# Shaping a minibinder against a helix-turn-helix protein

Our target is a helix-turn-helix domain-containing protein from an unclassified Acinetobacter.

Target sequence: MPRIVSIHLNPVEQKQLIDLTKHAAHWRERQRAQTILWLSEGKTVAEVAKLQSRIPETIRLQRRHWQLYQFESIQEGHRSGRPSVLTIALN

Starting binder: DSEELAEDDDDDEGYTPEDYRKFRRLLAAIRRLIRAARNGDTEEMERIIKQMPSPEFDDLYEFVEDLDGKAGRQILAVIEEVMAQ

Modelled complex:
């Protein structure tokens, strides 16, 4: 049985993310966009982590950031004073 | 709480002992960085960052960018200075 897809994209979001993977100026923005696309296609966190050469926890973090902030989460240098998802993991 | 494990089980598929060790090492580094930032100890922050292998550095960057408040900004600034060297 397939796992629940954790990210659902409408067609506009999907096209915008594809564009970011190809045209974003910073490689981190391209990587973040690709992570979200792969998760929306049903790839697991572990699969994406292997594809991106990252630990799975980084992929979970990127997934959570998208769930909270959408396209803002893709931008390099995203800081706002908002509560950190990481604070929970460190405690 | 077993029911949280449905998402954790998916996330644990393909999770290796190496992944676990990398995450534990990353958390330890972040805790030391936060303490150093709170103490204003820029030299300690640089030392911690410079000791990290390049692959771990990308994971560190994502987590530091996620940190709240002044400590996160201080650590990120030091990371960027080290990267410029």
């Amino acid at each position: 049985m397939p796992r629940i897809v954790s990210i659902h994209l409408n067609p506009v979001e999907q096209k915008q993310l594809i564009d970011l993977t190809k045209h974003a100026a910073h490689w981190r923005e391209r990587q973040r966009a690709q992570t979200i696309l792969w998760l929306s296609e049903g790839k697991t966190v572990a699969e994406v982590a292997k594809l991106q050469s990252r630990i799975p926890e980084t992929i979970r973090l990127q997934r959570r950031h998208w769930q909270l902030y959408q396209f803002e989460s893709i931008q390099e240098g995203h800081r706002s004073g908002r509560p950190s998802v990481l604070t929970i993991a460190l405690n | 709480d077993s029911e949280e494990l449905a998402e954790d089980d998916d996330d644990d598929e393909g999770y290796t002992p190496e992944d676990y060790r990398k995450f534990r090492r990353l958390l330890a580094a972040i805790r030391r960085l936060i303490r150093a930032a709170r103490n204003g100890d820029t030299e300690e922050m640089e030392r911690i960052i410079k000791q990290m292998p390049s692959p771990e550095f990308d994971d560190l960057y994502e987590f530091v960018e996620d940190l709240d408040g002044k400590a996160g900004r201080q650590i990120l600034a030091v990371i960027e200075e080290v990267m410029a060297q």

Every structure and binding outcome here is computed rather than measured.

## Helix 3 and its neighbors

With K22H/F63V, the complex is predicted to form far less readily than with our starting baseline. Binder Lys22 originally rests against target Ile55, while Phe63, on binder helix 3, nestles among target Glu57, Thr58, Leu61 and Leu86. Valine may be too small for that space, but the variant yields no reliable complex to inspect.

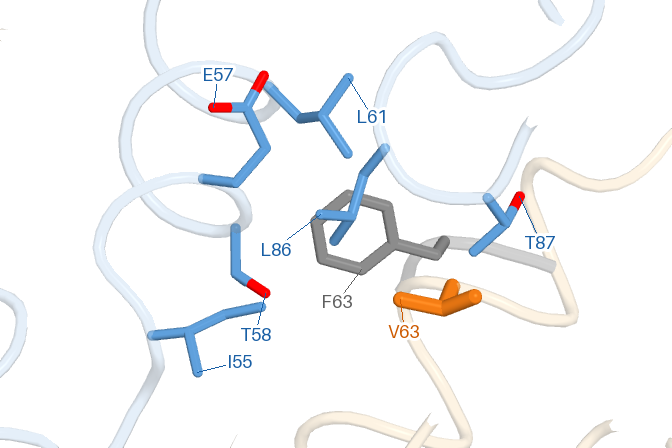
F63V, with the old side chain gray, the new one orange, and target residues including Thr58, Leu61 and Leu86 blue. Only one of the repeated predictions is pictured each time, with dashes for its possible hydrogen bonds; some don't hold up in repeat predictions, and the text doesn't count them.

Under E13A/Y15H/F23L/Y61H, predicted affinity goes down. In the binder, His15 keeps the hydrogen bond to target Glu57 but leaves target Pro56, and His61 keeps target Arg28 but loses target Glu76. Perhaps the shorter rings cannot span what the tyrosines do.

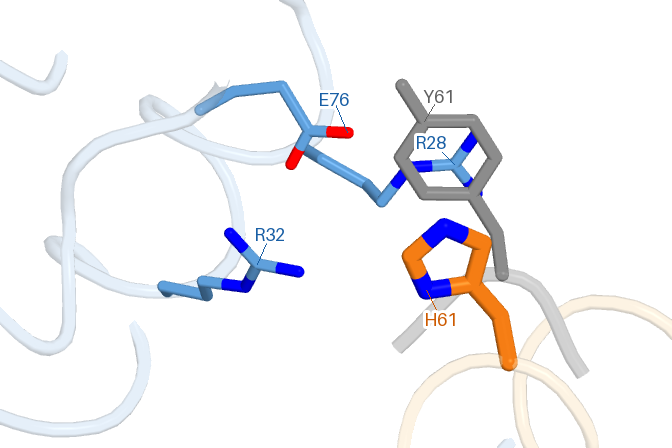
Y61H beside target Arg28, Arg32 and Glu76.

The D66A/E80D variant is a stronger predicted binder than the baseline, and we carry both changes forward. Binder Ala66 gives up aspartate's hydrogen bonds to target His65, Val85 and Leu86, and lies against target Leu61 and Leu86. On binder helix 4, Asp80 gains a salt bridge to target Arg79. Removing a charge beside leucines could help, as could the new bridge; we cannot separate them.

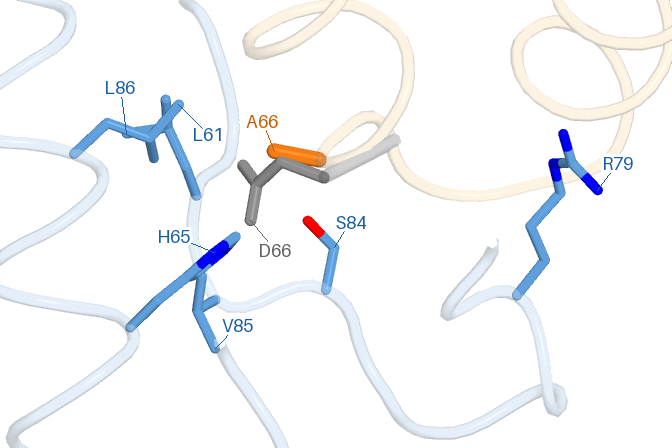
D66A among target Leu61, His65, Ser84 and Leu86.

The modelled effect of D11H/D19V/E62Q/D68T on binding is strongly negative, leaving no trustworthy placement. The binder sheds four acids, including Asp11 and Glu62, which pair with target Arg63 and Arg32 respectively. Losing so much negative charge probably suits this arginine-rich surface poorly.

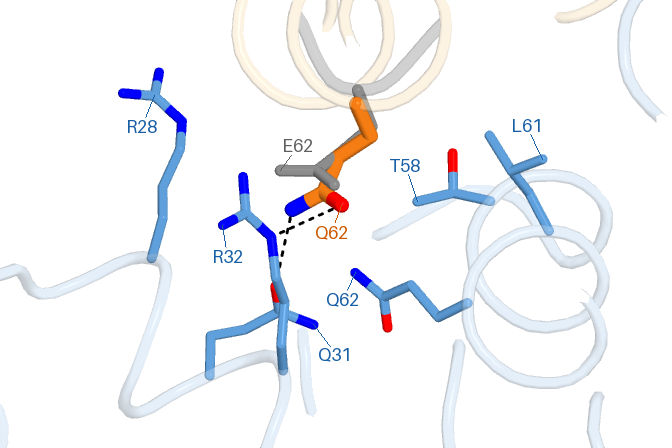
E62Q near target Arg32, Thr58 and Gln62.

Set against the baseline, A6D/D59E/F63S/D68N is far inferior in predicted binding. Binder Asp59 normally hydrogen-bonds to target Thr58 and the backbone of target Ile55. Glutamate may overreach those partners, while serine removes the binder's Phe63 ring. Without a dependable structure, both explanations remain guesses.

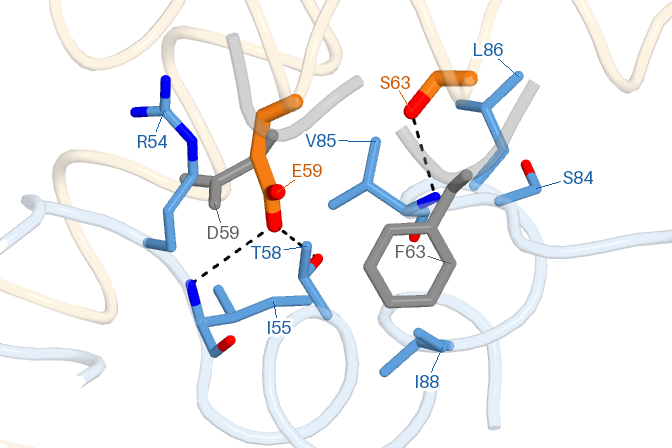
F63S and D59E with target Arg54, Ile55, Thr58 and Leu86.

With F23Y/F63Q, the complex is expected to form much less readily. Binder Tyr23 preserves contact with target Ile55 and Glu57. Binder Gln63 hydrogen-bonds to target Thr58 but loses target Glu57 and Leu86, and the binder shifts. The contacts point toward the missing ring at position 63.

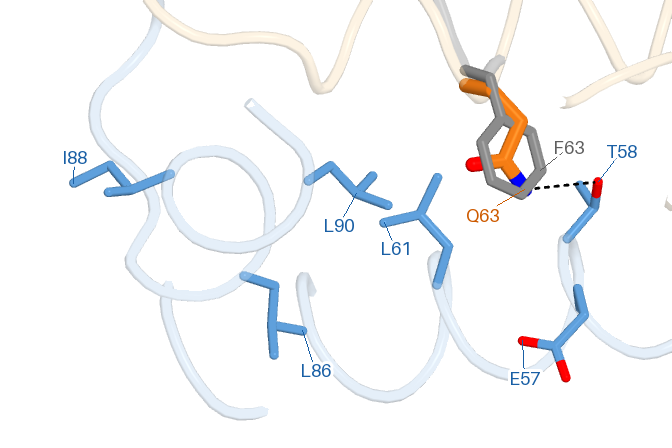
F63Q with target Glu57, Thr58, Leu61 and Leu86.

Under L27V/D59I, computed affinity drops sharply, and the binder cannot be placed with confidence. Valine shortens a side chain that meets target Leu90. Isoleucine cannot make the side-chain hydrogen bonds of binder Asp59, which plausibly matters more.

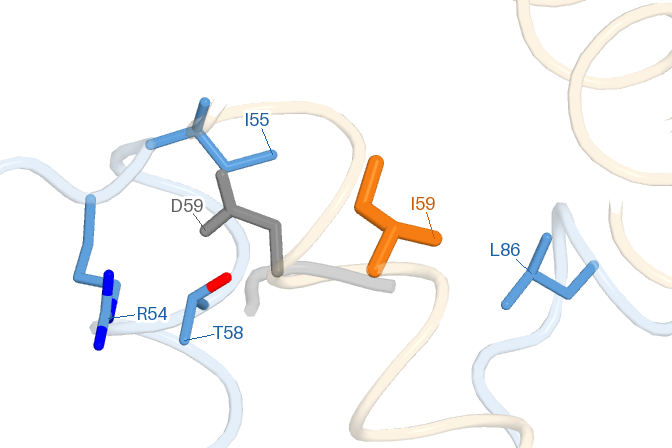
D59I near target Arg54, Ile55 and Thr58.

The Y61E/E62Y variant is a much weaker predicted binder than the baseline. Binder Glu61 gains a salt bridge to target Arg28 but loses target Glu76. Binder Tyr62 hydrogen-bonds to target Gln31 but forfeits the bridge to target Arg32. Net charge is unchanged, so the placement of ring and acid seems to matter.

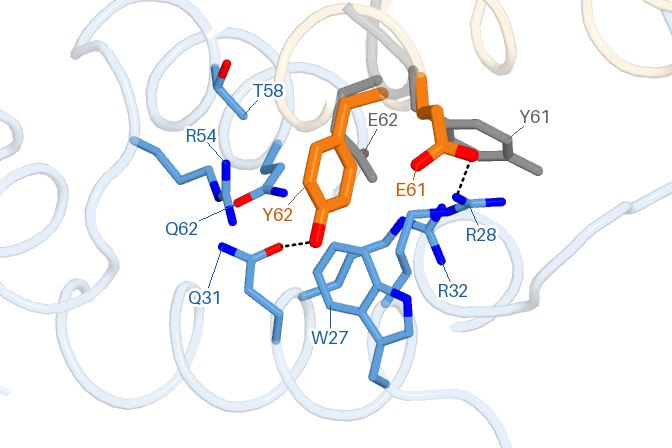
Y61E and E62Y with target Arg28, Gln31 and Arg32.

## The leading loop and helix 1

The predicted effect of D11S/Y15F/L26M/E62D on binding is heavily negative. The binder's loop loses Asp11's salt bridge to target Arg63 and Tyr15's hydrogen bond to target Glu57. Binder Asp62 keeps its partners, but the binder moves, possibly to accommodate the shorter acid or because the loop holds less firmly.

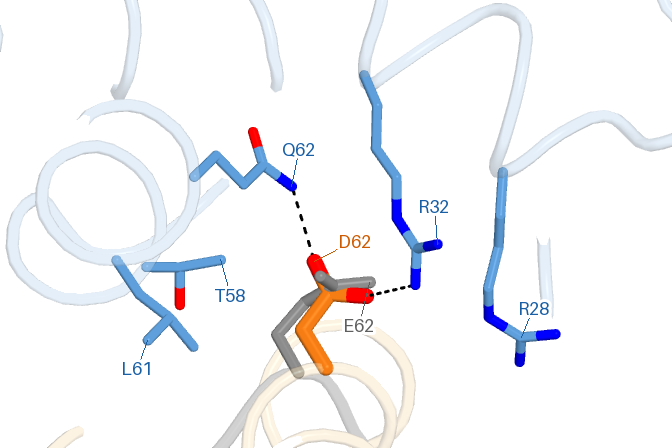
E62D beside target Arg32, Thr58 and Gln62.

When we compare F23L/D68G with the baseline, its modelled binding is far inferior. Leu23, on binder helix 1, still meets target Ile55 and Glu57, while binder Gly68 lets go of target Ser84, and the binder settles differently. A smaller side chain or a looser loop could be responsible, though the contacts hardly explain so large a loss.

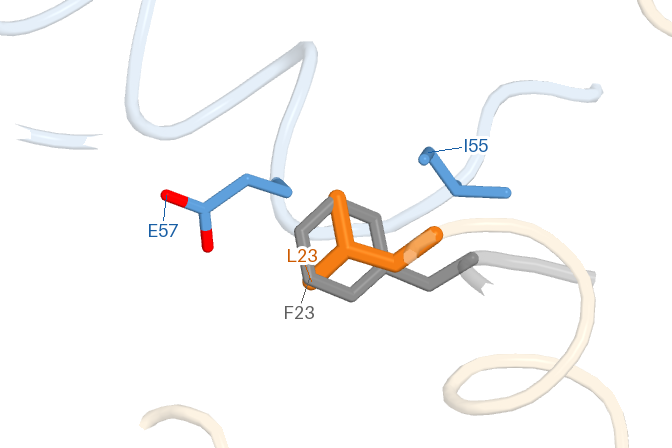
F23L against target Ile55 and Glu57.

With Y15I/F23V/L27Q/F63I, the complex is predicted to form far less readily. Three aromatic binder residues become smaller, branched ones, and each loses target Glu57. Binder Gln27 also leaves target Leu90, and the binder shifts. Hydrophobicity alone apparently cannot replace the reach of those rings.

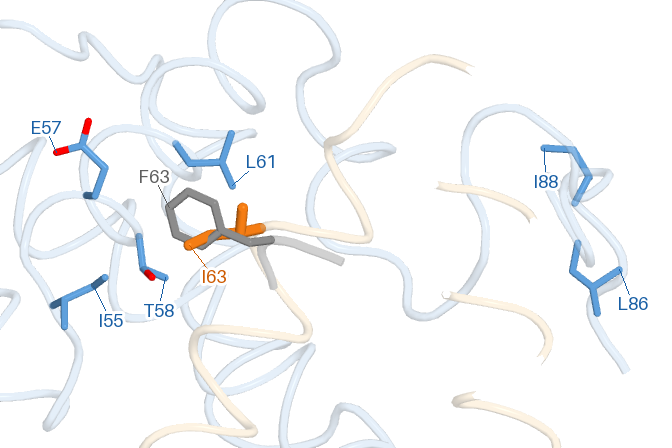
F63I with target Glu57, Thr58, Leu61 and Leu86.

Under D10Y/D19L/P55H/F63I, expected affinity falls steeply. Binder Tyr10 picks up target Ala46, but binder Leu19 only grazes target Ile55 and Pro56. Again the binder moves, and its Ile63 retains only target Leu61, suggesting that isoleucine underfills this site.

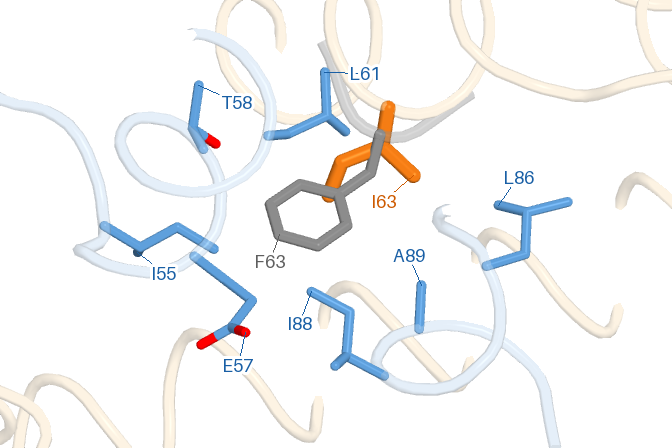
F63I with target Ile55, Leu61, Leu86 and Ile88.

## The charged flank of helix 3

The D1S/S2L/E44A/E65G variant is a stronger predicted binder, and it becomes our baseline. Binder positions 1, 2 and 44 make no lasting target contact before or after. Glycine at 65 gives up a salt bridge to target Arg32 and a hydrogen bond to the backbone of target Gly77, but removes a negative charge near target Glu76. Meanwhile, binder Asp58 gains a bridge to target Arg28. Relieved repulsion is a plausible explanation, although no variant isolates it.

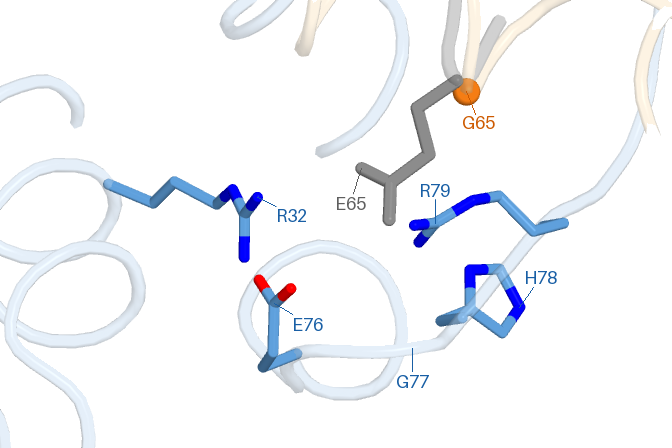
E65G near target Arg32, Glu76 and Gly77.

The computed effect of E13K/Y61W/E62D/L76M on binding is strongly negative. Binder Trp61 keeps target Arg28 and Glu76, but binder positions 61 and 76 both lose target Arg79. Binder Asp62 again holds its partners in a shifted complex. Either the lost contacts or the shorter acid could contribute.

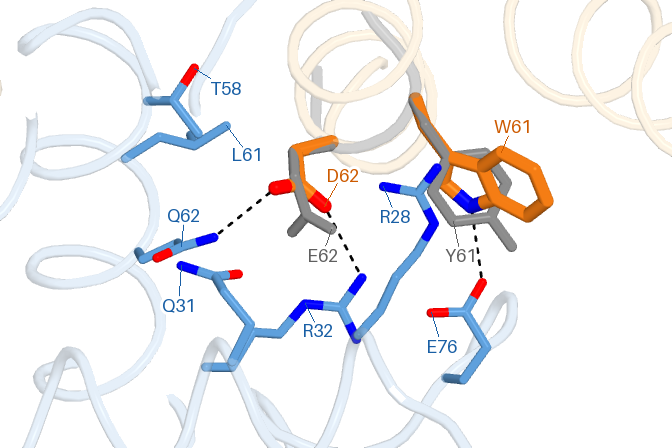
E62D and Y61W with target Arg28, Arg32 and Glu76.

Set beside the baseline, L27H/D59E/E62Q/F63Y shows far inferior predicted binding, with no credible bound arrangement. The changes lengthen the acid facing target Thr58, neutralize the partner of target Arg32, and add a hydroxyl near target Leu61. Any of these might unsettle helix 3.

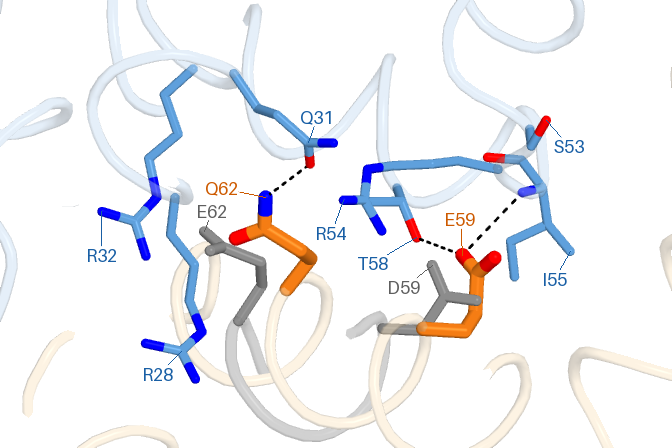
E62Q and D59E with target Arg32, Arg54, Ile55 and Thr58.

## The loop beside target Pro56

With D10L/Y15E/F23Y/R31K, the complex is predicted to form about as readily, and we keep the baseline. Binder Glu15 trades tyrosine's hydrogen bond to target Glu57 for a salt bridge to target Arg60. Binder Tyr23 preserves the ring's contacts, and binder Lys31 reaches target Ile88 and Leu90. Contacts with target Arg79 disappear elsewhere, so gains and losses may cancel.

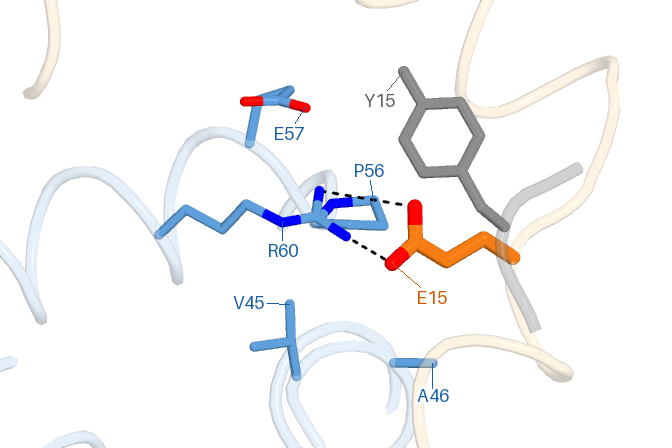
Y15E near target Pro56, Glu57 and Arg60.

## What this target wants

Our best design combines D66A/E80D with D1S/S2L/E44A/E65G. Its modelled interface is confident, and it is predicted to bind far better than the start.

Final binder: SLEELAEDDDDDEGYTPEDYRKFRRLLAAIRRLIRAARNGDTEAMERIIKQMPSPEFDDLYEFVGALDGKAGRQILAVIDEVMAQ

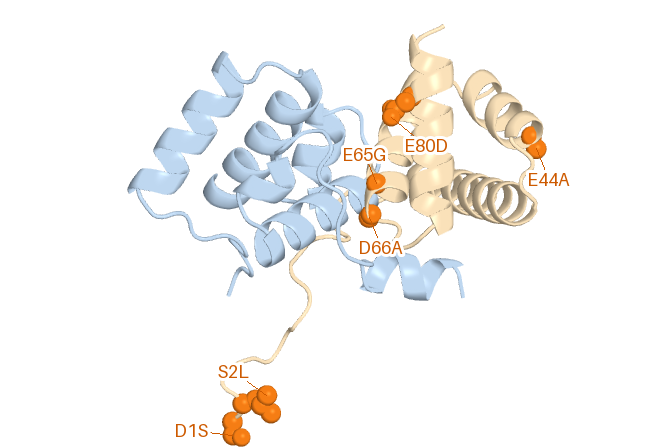
The final complex, with the target pale blue, the binder pale orange, and side chains that differ from the start as orange spheres.

The predictions favor an interface built around binder helix 3: Asp59 hydrogen-bonding to target Ile55 and Thr58, Tyr61 spanning target Arg28 and Glu76, Glu62 pairing with target Arg32, and Phe63 filling the space by target Leu61 and Leu86. Every variant that alters one of these four fares worse, though each carries more than one change.

Around that core, they favor an aromatic ring at binder position 23 and acidic loop residues facing target Arg60 and Arg63. Binder position 15 appears to suit tyrosine, or a replacement such as glutamate that finds a new partner.

Acids are not favored everywhere, however. The preferred design has small, uncharged residues at binder positions 65 and 66. So the predictions suggest keeping the acids that pair cleanly with arginines, while avoiding smaller replacements for the central rings and negative charge crowded against target Glu76 or Leu86.